# Side-chain swaps in a minibinder for a DUF3558 domain-containing protein

The target was a DUF3558 domain-containing protein from Alphaproteobacteria.

Target sequence: MNKLGIIAGIVASTIAVAAAQENAPVNACDYLNADEVTAVVGFPVDAGERHDEGYVGGPRDPDGGTYSSTCLWRVSADRGANNPEAPLGGARFVILNVMSWPDEAAAGSFLRSFHDAAADHVIPMKPVVLEIGDESLWWGDGVAVRKGHVSFGVSVRLIGLKVEERAMQERLAARIVARI

Starting binder sequence: MNIFKFLKKMFPDIADFIDEIEKDLSEEQKKLFKFLLGFNNGTILVDKTKEEKIEELEKIKNFVKKRSKKK

Predicted starting complex, target first:
Amino acid sequence: MNKLGIIAGIVASTIAVAAAQENAPVNACDYLNADEVTAVVGFPVDAGERHDEGYVGGPRDPDGGTYSSTCLWRVSADRGANNPEAPLGGARFVILNVMSWPDEAAAGSFLRSFHDAAADHVIPMKPVVLEIGDESLWWGDGVAVRKGHVSFGVSVRLIGLKVEERAMQERLAARIVARI
Amino acid sequence: MNIFKFLKKMFPDIADFIDEIEKDLSEEQKKLFKFLLGFNNGTILVDKTKEEKIEELEKIKNFVKKRSKKK
């Protein structure tokens, strides 16, 4: 008579607590589709290939709970084989990494480290600050952006001028930000 | 797949060197290495010789080691 209601309440509480403790995974392939990529870069691309790191350092680390997802769009005409295992050298592609961080400060600190990387010649140029999302920069081979506790990097490789690739990366980044 | 596995798949000529880096870094250094290379997805390695790729990865390894000491 009175015990069935108690059991149901306990089960519901347990489920709610578990869901509140971790960042949900993200899927980088959800932020752009092949048609949008094609429209920006001017060449048909294949469907996005998902390559997730997953939780970096594990969900139990002090800095854990950062989920990293990658999506790769290859230009269709460049395929030698329909093989997601194919190396990237000599190919034209768009690649997107999306990270969901435990908090805004962690995401921001990571983005700002690109300036230190330039000082140590890890990246080929000083980052150019952009006005996309909450913080953003172009680092030579890609645009990096933060919005809240989410960061992403988008790169375009067309074997062409860096200026043209930068413009495409900025256009893609604006599209991605709108979906965060 | 983690960034080390991704890089070995996409740049097989340097796979042994990537394994050496993974073994050489502490867990904290691996996290920073994964974050930095996760964002650039190894694009700095595209269309480079094996020797040039190794040079780029050595720069990143040294940056990670230097930065983790300052923290």
């Amino acid at each position: 008579m009175n015990k069935l209601g108690i059991i149901a309440g306990i089960v519901a509480s347990t489920i709610a607590v578990a869901a509140a403790q971790e960042n949900a995974p993200v899927n980088a392939c959800d932020y752009l589709n092949a048609d949008e990529v094609t429209a920006v870069v001017g060449f048909p691309v294949d469907a996005g290939e998902r390559h997730d790191e997953g939780y970096v350092g594990g969900p139990r680390d002090p800095d854990g709970g950062t989920y990293s997802s990658t999506c790769l769009w290859r230009v269709s005409a460049d395929r030698g084989a329909n093989n997601p295992e194919a190396p990237l050298g000599g190919a034209r592609f768009v690649i997107l990494n999306v990270m969901s961080w435990p908090d805004e400060a962690a995401a921001g600190s990571f983005l700002r480290s690109f300036h230190d990387a330039a000082a140590d010649h890890v990246i080929p140029m000083k980052p150019v600050v952009l006005e996309i999302g909450d913080e953003s920069l172009w680092w030579g081979d890609g645009v990096a952006v933060r919005k809240g506790h989410v960061s992403f990097g988008v790169s375009v490789r067309l074997i062409g001028l860096k200026v043209e690739e930068r413009a495409m990366q900025e256009r893609l980044a604006a599209r991605i930000v709108a979906r965060i | 797949m983690n960034i080390f596995k991704f890089l070995k798949k996409m740049f097989p000529d340097i796979a042994d060197f990537i394994d050496e880096i993974e073994k050489d870094l502490s867990e904290e250094q691996k996290k920073l290495f994964k974050f930095l290379l996760g964002f650039n997805n190894g694009t700095i390695l595209v269309d480079k010789t094996k020797e040039e790729k190794i040079e780029e990865l050595e720069k990143i390894k040294n940056f990670v080691k230097k930065r983790s000491k300052k923290k």

Nothing was measured at the bench: all structures and effects on binding are a model's predictions.

1. The first mutant carried M10K, made on the starting design as template. In helix 1 of the binder, M10 had rested against P87 and L88 in a target loop. The mutant was a far poorer predicted binder and was set aside. Lysine still reached P87 but lost L88 and lay close to the target's R74. Repulsion between these positive charges probably compounded the loss of nonpolar contact.

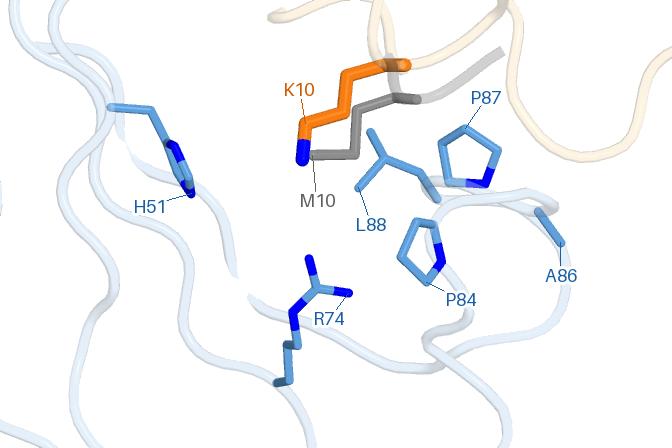
M10K is shown near target R74, P87 and L88, with the old side chain gray, the new one orange and target residues blue. The close-ups each come from a single predicted structure, whose polar contacts are dashed; the description keeps to bonds found in a majority of the models.

2. R67Y replaced an arginine in binder helix 4 that had lain against target S113 and formed a salt bridge with D116. The swap was predicted to diminish binding greatly. Tyrosine only grazed D116, and the binder's distant I3 and K34 lost their polar links to target E53. A rigid, uncharged ring seemed ill suited to this polar surface.

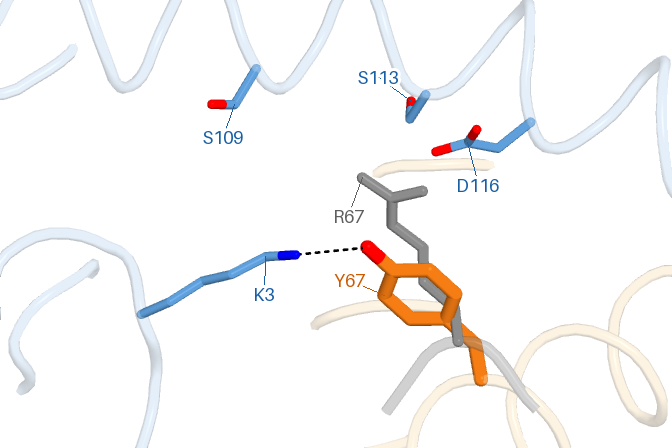
R67Y is shown with target S113 and D116.

3. K31R/D47T/K59H altered three regions of the binder. K31, in helix 3, had touched target G57; D47, in a loop, had paired with R157 and hydrogen-bonded to the G90 backbone; and K59, in helix 4, had met V122. Predicted binding fell sharply, and the mutant could not be placed reliably on the target. Threonine cannot form the salt bridge to R157, but the blame could not be assigned to any one swap.

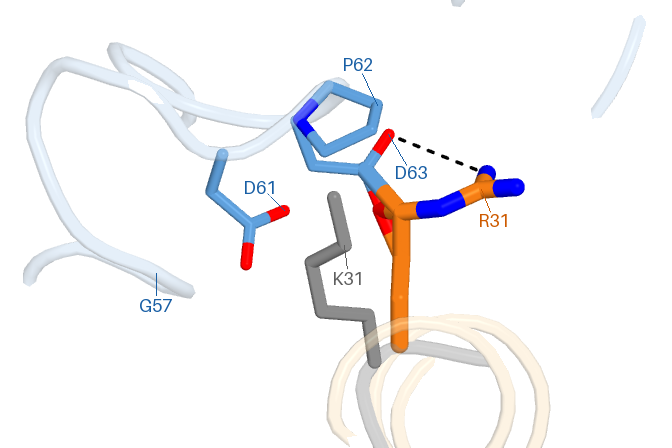
K31R is shown with target G57, D61, P62 and D63.

4. F6L changed a helix 1 phenylalanine that had spanned H51 and I95 on the target's strands. The result was a much poorer predicted binder. Leucine kept H51 but no longer reached I95, suggesting that a smaller, aliphatic side chain could not fill this site.

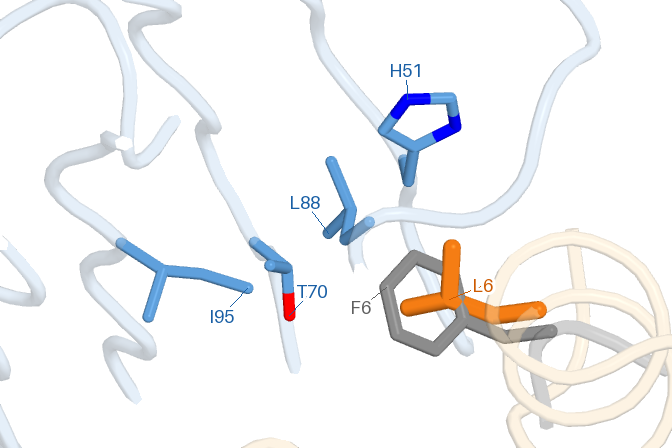
F6L is shown with target H51, T70, L88 and I95.

5. F35L made the same exchange in helix 3, where the ring had nestled among target V56, T66, M99, W101 and F110. Predicted binding was essentially unchanged, and the template was retained. Leucine gave up T66 but kept the hydrophobic partners. This pocket apparently needed nonpolar bulk more than an aromatic ring.

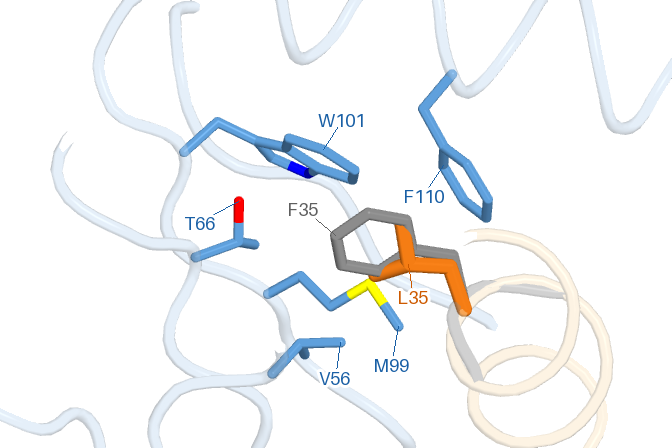
F35L is shown with target V56, T66, M99, W101 and F110.

6. F6W enlarged the binder ring that lay across target H51 and I95. This swap was predicted to diminish binding, though less than F6L. Tryptophan kept both partners, but the binder's K9 lost its salt bridge to target E85, and I3 lost its backbone hydrogen bond to E53. The larger ring may have nudged helix 1 out of place, leaving phenylalanine the best fit of those tried.

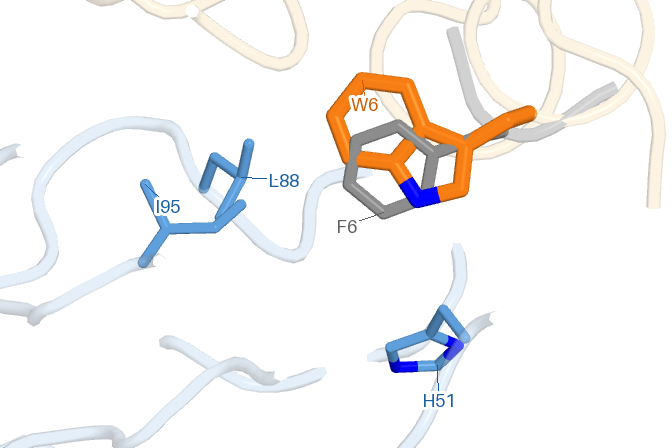
F6W is shown with target H51, L88 and I95.

7. In K9S/N41K/D47Q, the swaps fell on binder residues with polar contacts. K9 had paired with target E85, the loop residue N41 had hydrogen-bonded to T70 and touched I95, and D47 had engaged R157 and G90. The mutant was a far poorer predicted binder, with no dependable bound arrangement. Removing the charges that paired with E85 and R157 was a plausible cause, although the new lysine could also have contributed.

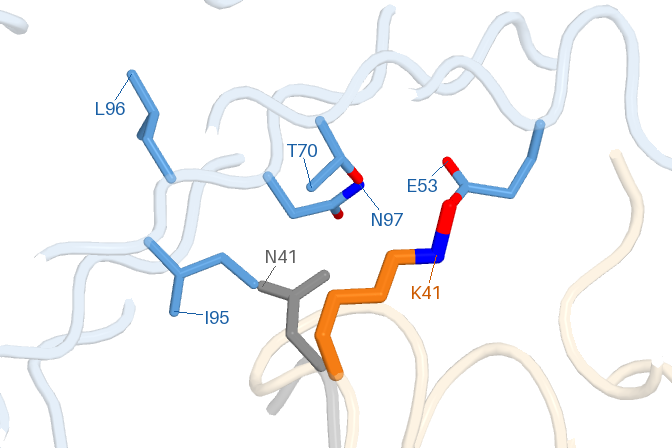
N41K is shown with target E53, T70, I95 and N97.

8. K9H/K34S/N41F again replaced K9, the partner of target E85, and N41, the partner of T70 and I95. It also removed K34 in helix 3, which had touched V56 and paired with E53. Together the swaps were predicted to diminish binding. H9 and S34 made only glancing contacts, while F41 settled on a different target patch formed by F114, A117, I123 and W139. That nonpolar contact apparently did not repay the lost salt bridges and hydrogen bond.

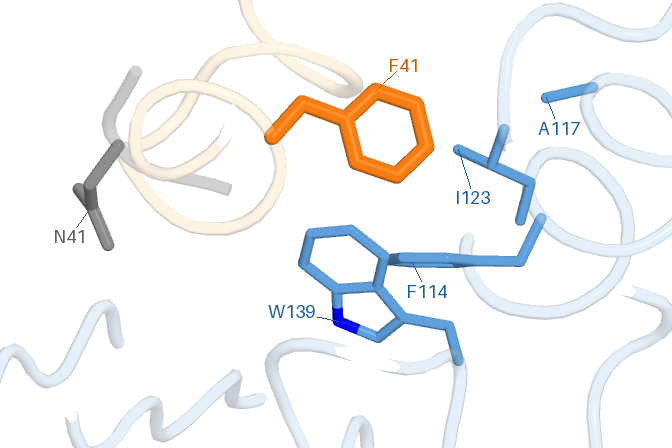
N41F is shown with target F114, A117, I123 and W139, with the old binder laid onto the new pose.

9. I3Q/P12K/K59S changed I3, whose backbone had hydrogen-bonded to target E53; P12, which had leaned on P87 just beyond helix 1; and K59, which had met V122. A large drop in predicted binding followed. The new residues merely brushed target E53, P84 and V122, respectively, and the binder's K9 parted from E85. Losing the rigid proline may have loosened this region, but its effect was not isolated.

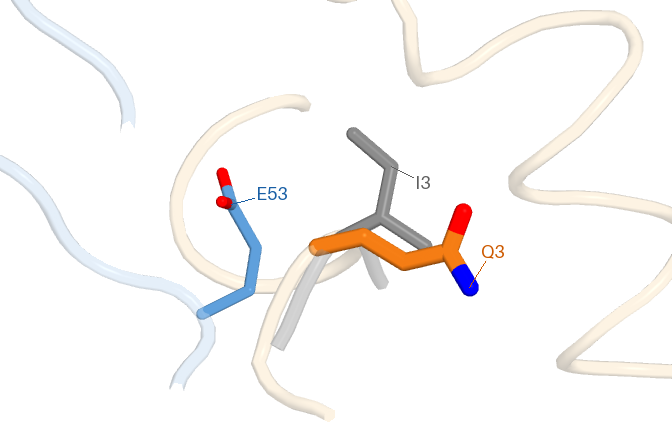
I3Q is shown with target E53.

10. N41G/T43S/I44F remodelled the binder loop after helix 3. N41 had contacted target T70 and I95, T43 had skimmed F93, I95, W139, D141 and S155, and I44 had rested on W139. The mutant was a better predicted binder and became the template. G41 scarcely met I95, but S43 lay against F93 and hydrogen-bonded to S155, and F44 covered P124 as well as W139. The binder's G38 gained a backbone hydrogen bond to target N97, while D47 lost its bond to G90. Smaller residues may have let the loop settle closer as the ring covered more nonpolar surface, though the credit belonged to the set.

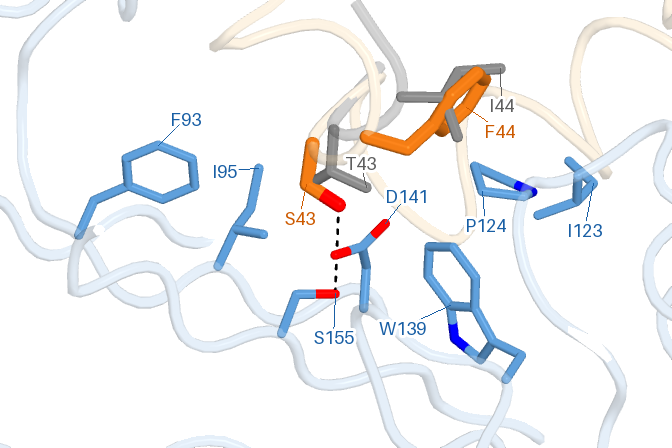
T43S and I44F are shown with target F93, P124, W139 and S155.

11. V46A trimmed a valine in the same binder loop that had touched target L88, F93 and R157. The swap was predicted to boost binding, and it joined the previous three in the template. Alanine kept F93 and formed a backbone-to-backbone hydrogen bond with target G90. Removing the branched side chain probably allowed the two main chains to approach each other.

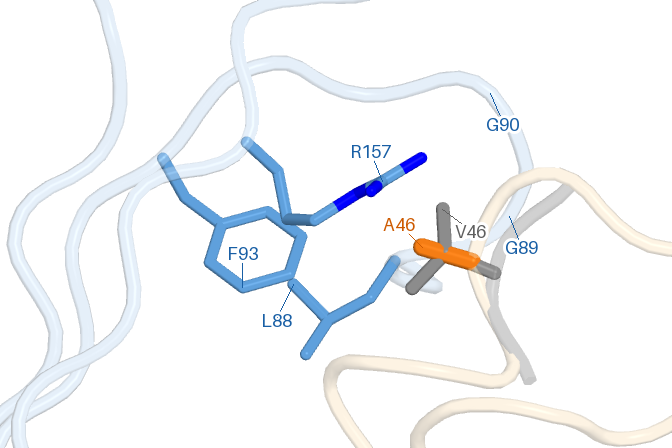
V46A is shown with target L88, G90, F93 and R157.

12. R67K exchanged one positive residue for another at the helix 4 salt bridge to target D116. The mutant was a comparable predicted binder and was not adopted. Lysine made only faint contact with D116, so the bridge itself seemed dispensable in this template. Read alongside R67Y, the result suggested that a flexible, positive side chain mattered more than the exact pairing.

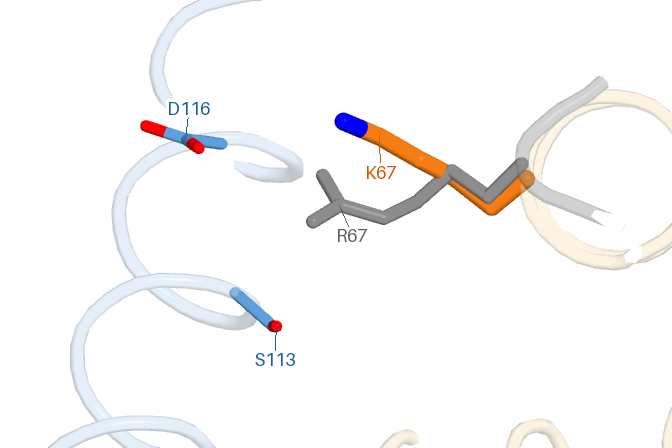
R67K is shown with target S113 and D116.

13. F11Y/G41Q/F44P changed loop residues of the binder. F11 had contacted target L88, G41 had lain just within reach of I95, and F44 now rested on W139 and D141. The combination was predicted to diminish binding severely, and no trustworthy complex emerged. Replacing glycine and introducing proline could both have restricted the remodelled loop, but there were no reliable contacts to test that idea.

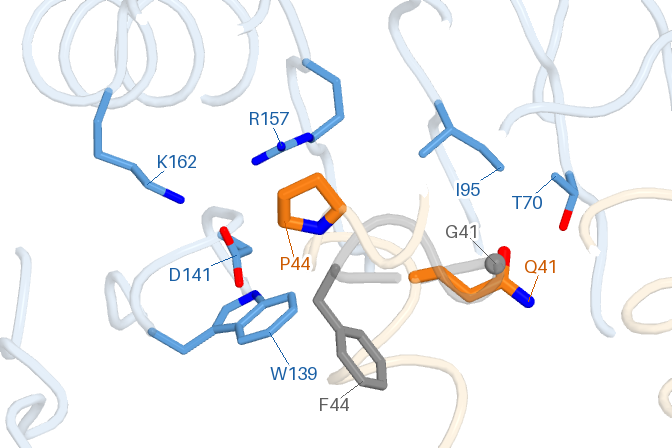
F44P and G41Q are shown with target T70, I95, W139 and D141, with the mutant laid onto the template's pose.

14. G38V added a side chain in helix 3, where the glycine backbone had hydrogen-bonded to target N97. This gave a poorer predicted binder. Valine touched target E53 and M99, but the bond to N97 disappeared, as did the salt bridge from binder K34 to E53. The helix probably sat too close to the target here to accommodate a branched residue.

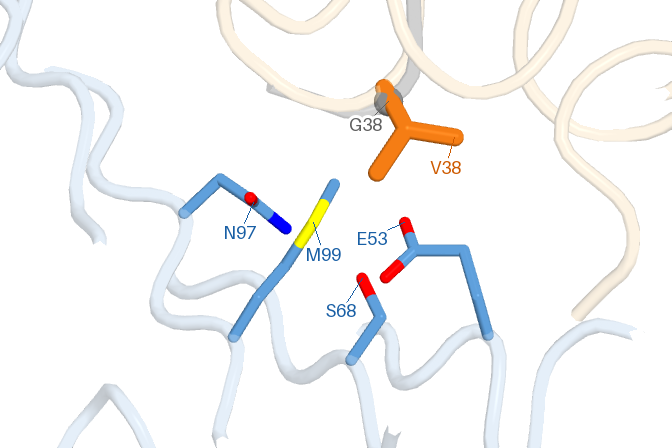
G38V is shown with target E53, S68, N97 and M99.

15. F35A/S43L/F44V replaced the binder's F35 in the pocket around target M99 and W101, S43 beside F93 and S155, and F44 on W139 and D141. The mutant was a much poorer predicted binder. A35 retained only M99 and F110, and V44 touched only P124. L43 made broader contact but could not hydrogen-bond to S155, and binder A46 lost its bond to target G90. An underfilled pocket and a crowded loop were both likely contributors.

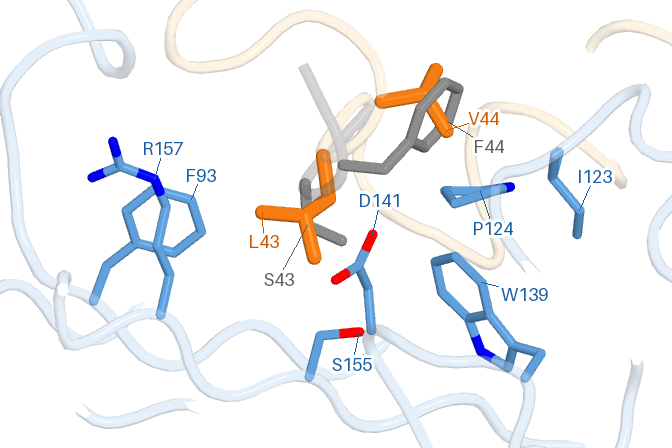
S43L and F44V are shown with target F93, P124, W139, S155 and R157.

16. K31E/F35Y/E56R reversed two charges and added a hydroxyl to the pocket ring. In this template K31 had formed salt bridges with target D61 and D63, F35 had contacted V56, T66, M99, W101 and F110, and E56 in helix 4 had lacked a steady partner. The swaps were predicted to diminish binding greatly. E31 lost the aspartates and only grazed G57, Y35 kept the pocket except T66, and R56 touched P124 and paired with D141. Placing a negative charge by an acidic loop, or a hydroxyl in a nonpolar pocket, may have outweighed the new bridge.

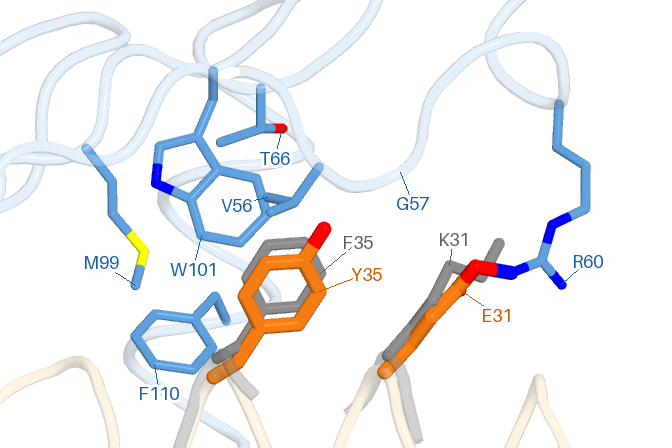
F35Y and K31E are shown with target V56, G57, M99, W101 and F110.

17. K31R/F35M/A46I changed the lysine paired with target D61 and D63, the ring in the M99 and W101 pocket, and the alanine that touched F93 and bonded to G90. Predicted binding was far poorer. M35 preserved the pocket contacts, but R31 lay against V56 and G57 instead of the aspartates. I46 touched L88 and F93 without the backbone bond to G90. This agreed with a preference for a small residue at 46, although the other swaps may have shared the cost.

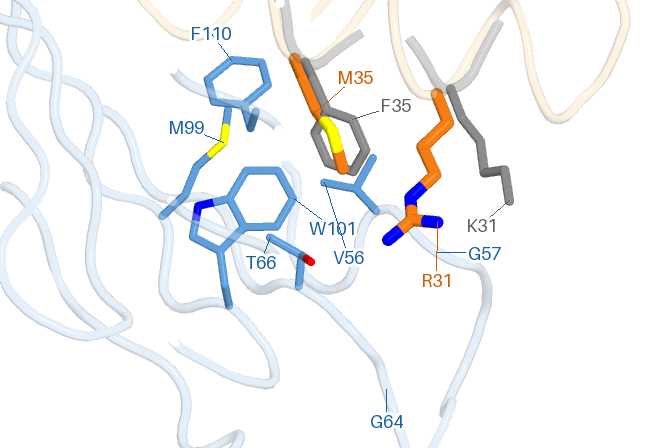
F35M and K31R are shown with target V56, G57, T66, M99, W101 and F110.

The best design was mutant 11, which carried N41G/T43S/I44F/V46A. It was a far better predicted binder than the starting design, and its interface was modelled with confidence.

Final binder sequence: MNIFKFLKKMFPDIADFIDEIEKDLSEEQKKLFKFLLGFNGGSFLADKTKEEKIEELEKIKNFVKKRSKKK

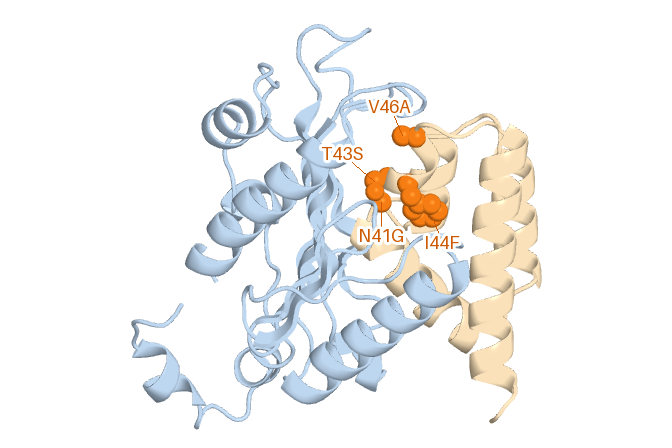
The final complex is shown with the target pale blue, the binder pale orange and the side chains that differ from the start as orange spheres.

The predictions favored nonpolar anchors of the right size. Binder position 6 preferred phenylalanine to leucine or tryptophan across target H51 and I95, and position 10 preferred methionine to lysine beside L88. Position 35 accepted phenylalanine or leucine in the pocket lined by V56, M99, W101 and F110. Binder F39, on the target surface around M99, F110 and F114, and F63, against D116 and A117, also carried the interface but were never varied.

Where the chains ran close together, the predictions favored small residues: glycine at binder position 38 for the backbone bond to target N97, and alanine at 46 for the bond to G90. G41, S43 and F44 were favored as a group, with the serine bonding to target S155 and the ring lying on W139.

Around these contacts, the favored design matched the target's charges, with binder K9 at E85, K31 at D61 and D63, K34 at E53, and D47 at R157, although these were changed only in combination with other swaps. Either arginine or lysine served at position 67, near target D116. The predictions argued against a positive charge beside target R74, tyrosine at binder position 67, and branched side chains at 38 or 46 that kept the backbone from its partners.